The target is an Rrf2 family transcriptional regulator from unclassified Planctomycetota.

Target sequence: MDVIRRNTDYAMRLVVGLVGNYDKTPVSARQLAKNQDVPYDLACKLLQKLASAELVKSSMGASGGFELAKAPDKISLYEIVKAVQGGICLNRCVPDPKSCPNSCSCGISKKLIDLQDYIDEYLKKIMLSNL

Starting binder: SSSSSDDDDADYAHEIGAMRMMLRDLEEARRRGKDVDDYIRRLRRKIREAEEARRAGAPLETVLDADLLEGVLDALD

Predicted structure:
Amino acid sequence: MDVIRRNTDYAMRLVVGLVGNYDKTPVSARQLAKNQDVPYDLACKLLQKLASAELVKSSMGASGGFELAKAPDKISLYEIVKAVQGGICLNRCVPDPKSCPNSCSCGISKKLIDLQDYIDEYLKKIMLSNL
Amino acid sequence: SSSSSDDDDADYAHEIGAMRMMLRDLEEARRRGKDVDDYIRRLRRKIREAEEARRAGAPLETVLDADLLEGVLDALD
Repeated sequence: MDVIRRNTDYAMRLVVGLVGNYDKTPVSARQLAKNQDVPYDLACKLLQKLASAELVKSSMGASGGFELAKAPDKISLYEIVKAVQGGICLNRCVPDPKSCPNSCSCGISKKLIDLQDYIDEYLKKIMLSNL
Repeated sequence: SSSSSDDDDADYAHEIGAMRMMLRDLEEARRRGKDVDDYIRRLRRKIREAEEARRAGAPLETVLDADLLEGVLDALD
């Protein structure tokens, strides 16, 4: 089970790639994809997800492109993970304990829910500016 | 300044290279027992289409398929 999915890792690269241009000139999707070694079509889709979560914004025109929607010290790693993969799931029982075949006797699932909450809170403390 | 067709050719090379690396990863996953044959067929077809479009001088946007690439990465997870 992958805690951070490959698509989320690519999205993190894109967001990190926008840090240096915050409050400067927007970066085109083509240039950002090239700079961060992300396939262009995947970069376009991930940037749309990040924009929907209000982590990046786009602008039009000859000098248009993408930029962070807020300062790097206001963007948590948690927000990026949530925007792309919806959250972290440590096993299949954690999101819905009642759907687990062992839910009534599964002390392990209860501990994994606690660990997932701890991981979420840790990710909320990691700001883009700390990277 | 150079024309956009020269920039597109370099971008084609980048995109095709990325897809070939993903294809290699899918083939390894299949050898390990993952059910990824449909993604292998679709990605091979996309690579051939991208190579043909590159030779024809078509804009890169004509061969993009973000849903396919996102799905390939999800299948590799």

Every structure and effect described here is computed, not measured.

## Trial 1: E15T, L76N, D77S

The template, the best design so far, is the starting binder. Its Glu15, in helix 1, touches target Pro39 and the Tyr40 backbone. At its C-terminus, Leu76 rests on target Arg6, and Asp77 forms salt bridges with target Arg5 and Arg6. The variant is predicted to bind far less tightly than the template. No reliable pose emerges; lost terminal charge and packing could both contribute.

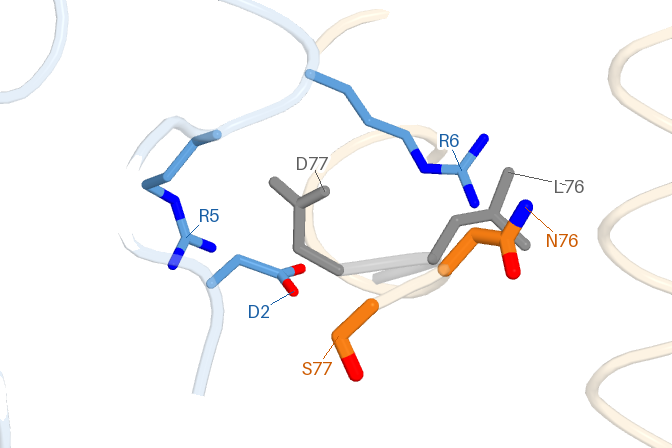
L76N and D77S near target Asp2, Arg5 and Arg6, overlaid on the template's pose, with old side chains gray, new ones orange and target residues blue. Dashes in these pictures mark polar contacts in a single prediction; a bond that most other predictions lack is treated as absent in the text.

## Trial 2: D65Y, A66Y

Binder Asp65, in a loop, hydrogen-bonds through its backbone to target Asp41, while Ala66, in helix 3, lies against target Asp41 and Lys45. The substitutions appear to impair predicted binding severely. The binder's placement becomes uncertain, perhaps because two aromatic rings crowd a close approach.

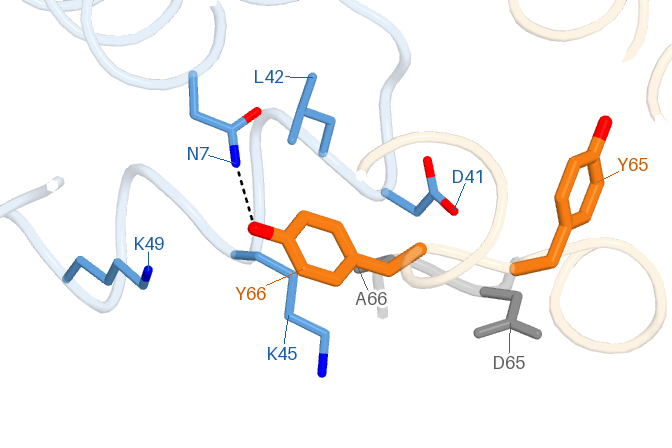
D65Y and A66Y with target Asp41, Lys45 and Lys49.

## Trial 3: D11E, L73Y, D77R

Binder Asp11, in helix 1, pairs with target Arg30 and Lys34. Leu73, in helix 3, contacts target Arg6, Asn7 and Tyr10, and Asp77 pairs with the target's N-terminal arginines. The predicted outcome is a large loss, with no dependable pose. Charge repulsion at 77 and bulk at 73 are plausible causes.

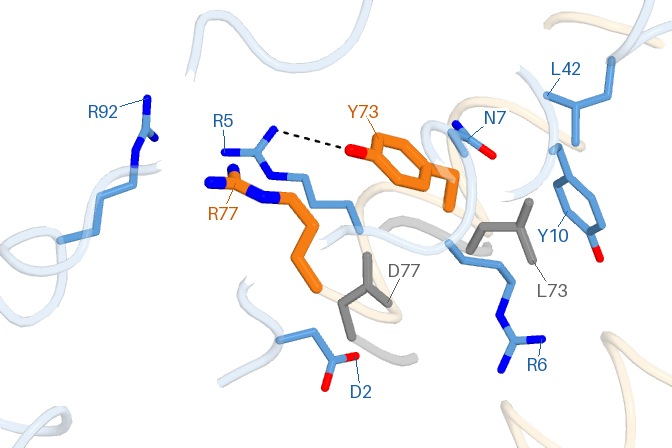
L73Y and D77R with target Arg5, Arg6, Asn7 and Tyr10.

## Trial 4: D8N, L69F

Binder Asp8, in helix 1, forms a salt bridge with target Arg30, and Leu69, in helix 3, covers target Pro39 and Asp41. With these substitutions, the binder is expected to hold about as firmly, and the template stays. Asn8 hydrogen-bonds to Arg30, and Phe69 also reaches target Leu42. Either both changes are tolerated or their effects cancel.

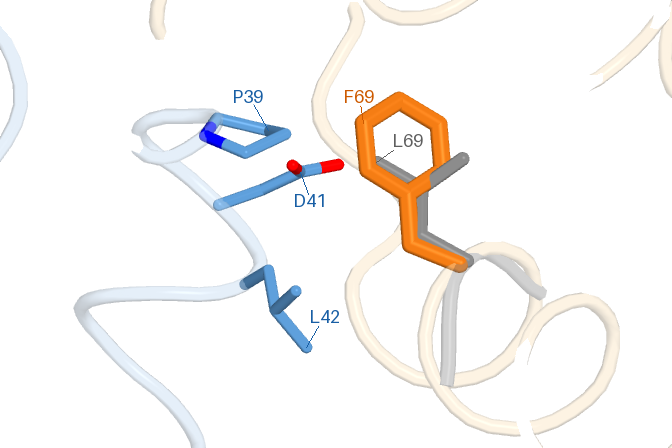
L69F with target Pro39, Asp41 and Leu42.

## Trial 5: E15Q, L73D

Binder Glu15 sits close to the like charge of target Asp41, and Leu73 lies across target Arg6, Asn7 and Tyr10. This variant underperforms the template in modelled binding. Gln15 hydrogen-bonds to Asp41 and Asp73 pairs with Arg6, but binder Glu70 and Asp74 lose their hydrogen bonds to Asn7, and Glu70 its salt bridge to target Lys49. Another carboxylate may unsettle this already acidic helix.

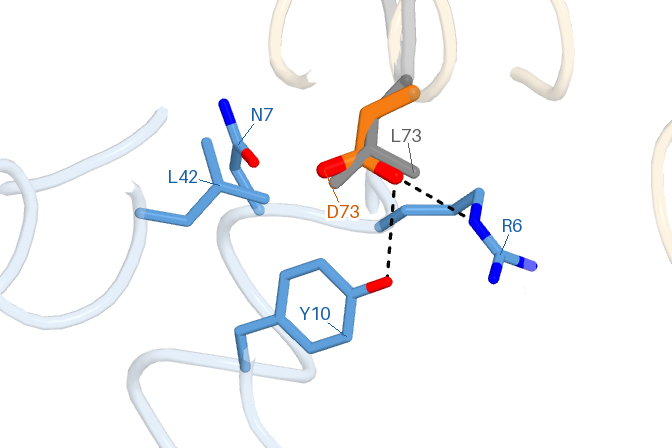
L73D with target Arg6, Asn7 and Tyr10.

## Trial 6: E15S, L76I, D77I

Binder Glu15 hydrogen-bonds to the target's Tyr40 backbone, while Leu76 and Asp77 meet target Arg6. The substitutions leave a much weaker predicted binder that cannot be placed with confidence. Isoleucine cannot replace the salt bridges of Asp77, though that position never changes alone.

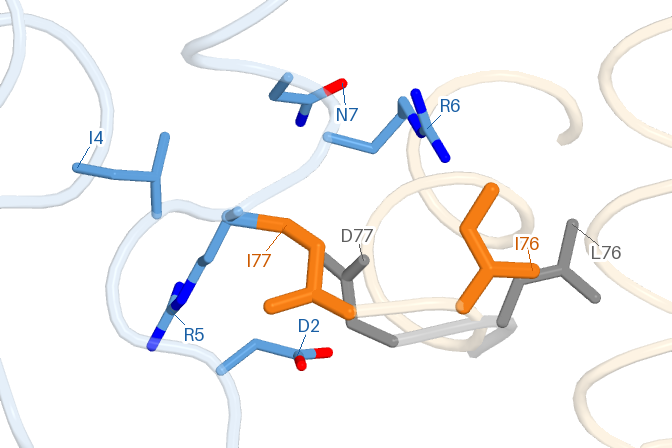
L76I and D77I with target Asp2, Arg5 and Arg6.

## Trial 7: D11R, E70N

Binder Asp11 pairs with target Arg30 and Lys34, and Glu70, in helix 3, with target Lys45 and Lys49. The variant is expected to bind far more weakly. No convincing complex forms, plausibly because Arg11 faces positive charges while the shorter, neutral Asn70 cannot bridge the lysines.

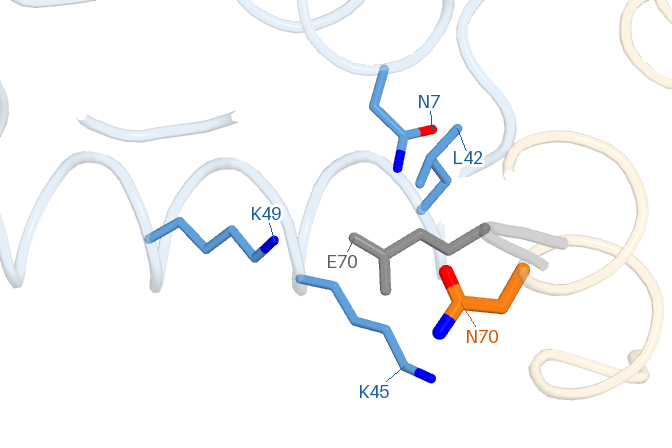
E70N with target Asn7, Lys45 and Lys49.

## Trial 8: L60Y, D67G, D74K

The binder's loop residue Leu60 touches target Arg30 and Tyr40. In helix 3, Asp67 pairs with target Lys45, and Asp74 engages target Arg5 and Asn7. The substitutions appear to damage predicted binding badly, and the pose is unresolved. Two salt-bridge partners disappear, and glycine may also loosen the helix.

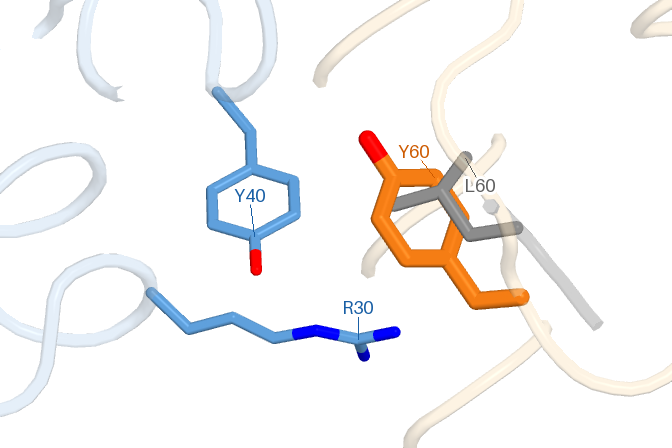
L60Y near target Arg30 and Tyr40, overlaid on the template's pose.

## Trial 9: E15Q, L73N

Binder Glu15 again starts beside target Asp41, and Leu73 against target Arg6, Asn7 and Tyr10. The computed outcome is a large improvement, and this variant becomes the template. Gln15 replaces a likely repulsion with a hydrogen bond to Asp41. Asn73 hydrogen-bonds to Asn7, although binder Asp77 loses its salt bridge to Arg6.

Only residue 73 differs from trial 5, so asparagine is clearly favored over aspartate here, probably because its amide can bond to Asn7 without adding charge. The share of the gain due to E15Q is unknown.

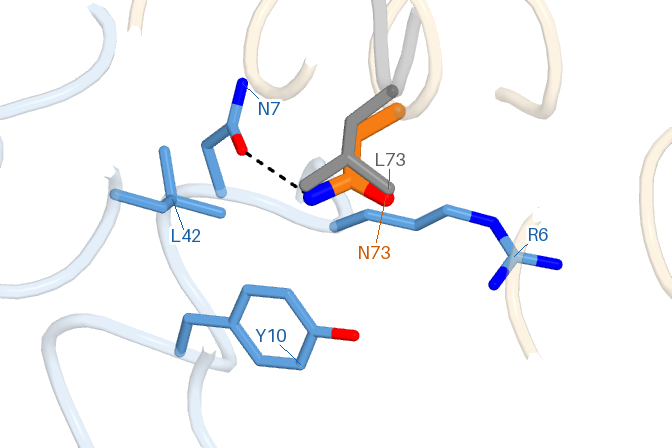
L73N with target Arg6, Asn7 and Tyr10.

## Trial 10: D74Q, L76R

Binder Asp74 engages target Arg5 and Asn7, and Leu76 leans on target Arg6. With these substitutions, the predicted hold is far less firm. No trustworthy pose remains, suggesting that the target's arginines disfavor a more positive helix end.

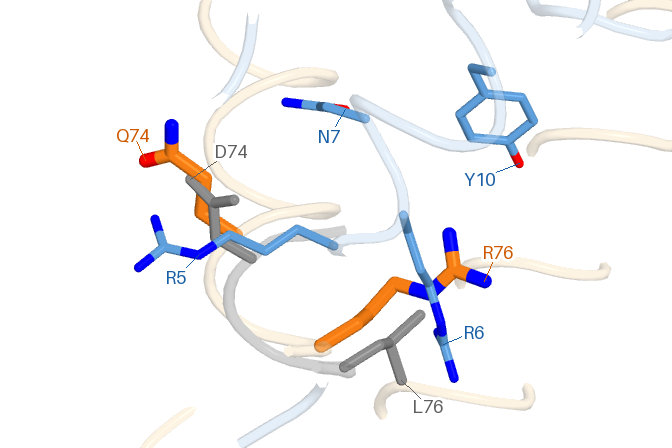
D74Q and L76R with target Arg5, Arg6 and Asn7.

## Trial 11: D8E, A18L

In binder helix 1, Asp8 pairs with target Arg30, and Ala18 touches only target Pro39. This variant outperforms the template in predicted binding and replaces it. Glu8 keeps the salt bridge, Leu18 spreads over target Asp37, Val38 and Pro39, and binder His14 moves its hydrogen bond from the Val38 backbone to Asp37. Fuller coverage of this target loop is a likely reason, though Glu8 may contribute.

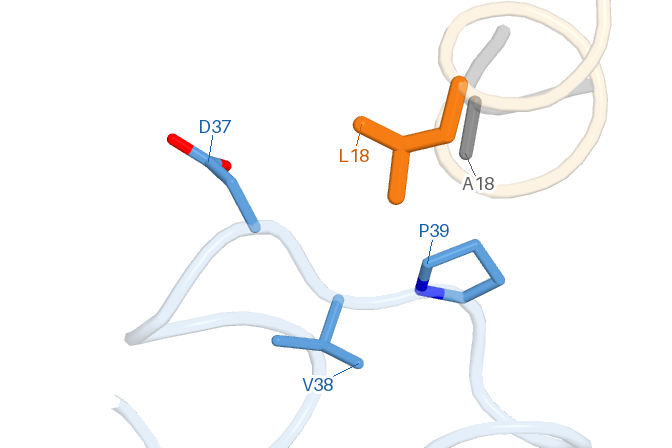
A18L with target Asp37, Val38 and Pro39.

## Trial 12: E8K, L60I, E70Q

Binder Glu8 and Leu60 both contact target Arg30, while Glu70 bridges target Lys45 and Lys49. The substitutions leave a far weaker modelled binder. Lys8 finds no lasting partner, Ile60 only grazes Arg30, and Gln70 keeps a hydrogen bond and packing with Lys45 but neither salt bridge. Poorer charge matching at both sites probably explains much of the loss.

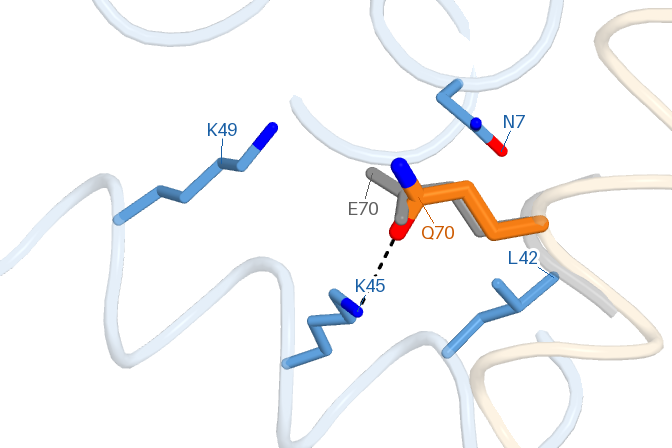
E70Q with target Asn7, Lys45 and Lys49.

## Trial 13: D11E, D25Q

In binder helix 1, Asp11 pairs with target Arg30 and Lys34, and Asp25 with target Arg6. The variant is predicted to bind less tightly than the template. Glu11 keeps only Arg30, Gln25 scarcely reaches Arg6, and binder Gln15 loses its bond to target Asp41. Binder Asp77 regains its salt bridge to Arg6, but apparently does not make up the difference.

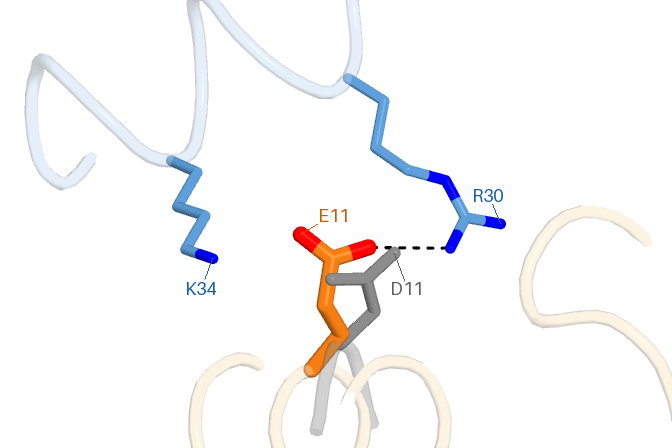
D11E with target Arg30 and Lys34.

## Trial 14: D11A, Q15N, L64M

Binder Asp11 bridges target Arg30 and Lys34, Gln15 bonds to target Asp41 and the Tyr40 backbone, and the loop residue Leu64 rests on those same two residues. The substitutions appear to improve predicted binding, and all three enter the template. Ala11 makes almost no contact, so the salt bridges at 11 are dispensable in this setting. Asn15 keeps both hydrogen bonds, and Met64 extends to target Cys44. A closer fit around Tyr40 may be responsible, but no substitution is tested separately.

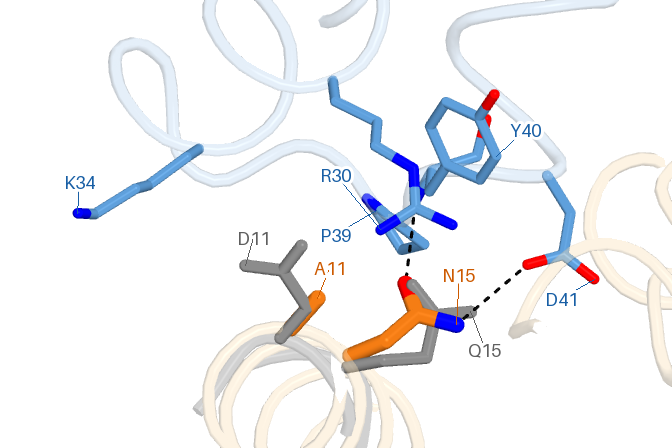
D11A and Q15N with target Arg30, Lys34, Tyr40 and Asp41.

## Trial 15: E61D, L69E

The binder's loop residue Glu61 engages target Arg30 and Tyr40, and Leu69 covers target Pro39 and Asp41. The expected outcome is a severe loss, with no credible pose. Glu69 would put negative charge beside Asp41, where leucine and phenylalanine both fit, and Asp61 may fall short of its partners.

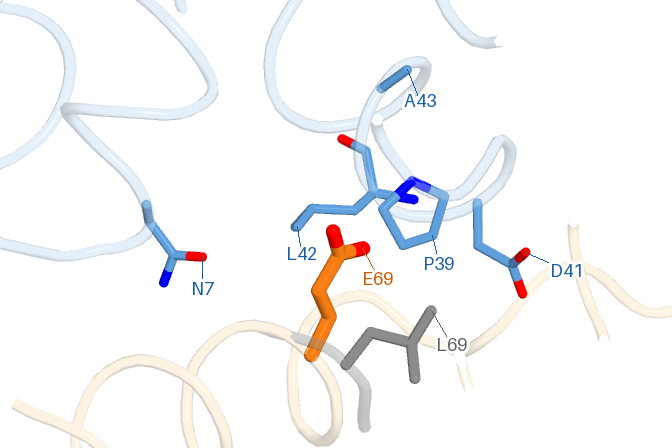
L69E near target Pro39, Asp41 and Leu42, overlaid on the template's pose.

## Trial 16: S5A, D6E, M64F

Binder Ser5 and Asp6, early in helix 1, make no persistent target contact, while Met64 touches target Tyr40, Asp41 and Cys44. With these substitutions, the predicted hold is about as firm, and the template stays. Ala5 and Glu6 remain uninvolved. Phe64 misses Cys44 and binder Asn15 loses its bond to Asp41, while binder Leu69 gains target Leu42. The contacts do not clearly explain the unchanged result.

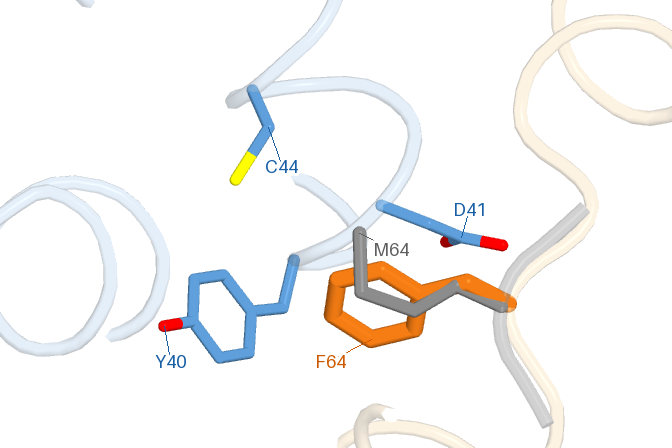
M64F with target Tyr40, Asp41 and Cys44.

## What the predictions favor

The best design comes from trial 14. It carries D8E, D11A, E15N, A18L, L64M and L73N, and is predicted to bind far better than the starting binder.

Final binder: SSSSSDDEDAAYAHNIGLMRMMLRDLEEARRRGKDVDDYIRRLRRKIREAEEARRAGAPLETVMDADLLEGVNDALD

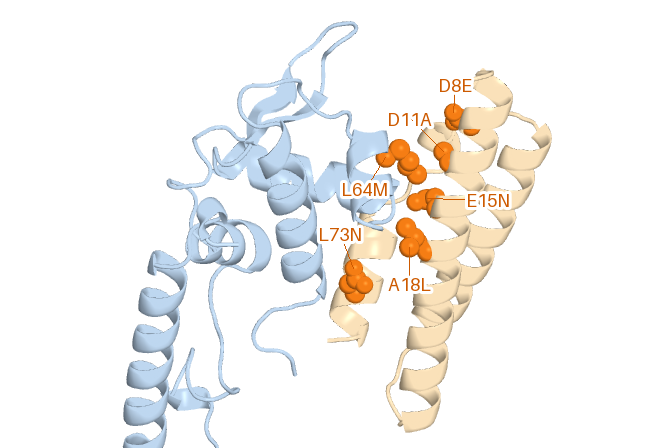
The whole final complex, with the target pale blue, the binder pale orange and side chains that differ from the start as orange spheres.

The predictions favor a binder that covers the target's stretch from Asp37 to Cys44 with nonpolar side chains: leucine at binder position 18, methionine or phenylalanine at 64, and leucine or phenylalanine at 69, with Ala66 kept small. They favor neutral amides at binder position 15, facing target Tyr40 and Asp41, and at 73, where asparagine bonds to target Asn7.

Around this center, they favor acidic binder residues opposite the target's basic ones: Glu8 and Glu61 at Arg30, Asp67 and Glu70 at the Lys45 and Lys49 patch, and Asp25, Asp74 and Asp77 at the Arg5 and Arg6 patch. Most of this evidence comes from combined substitutions, and not every salt bridge is needed, since the binder tolerates Asn8 and Ala11.

The changes to avoid are positive charge facing those basic patches, loss of acidic residues from the binder's C-terminal helix and tail, tyrosines at binder positions 65 and 66 together, and new carboxylates at 69 or 73.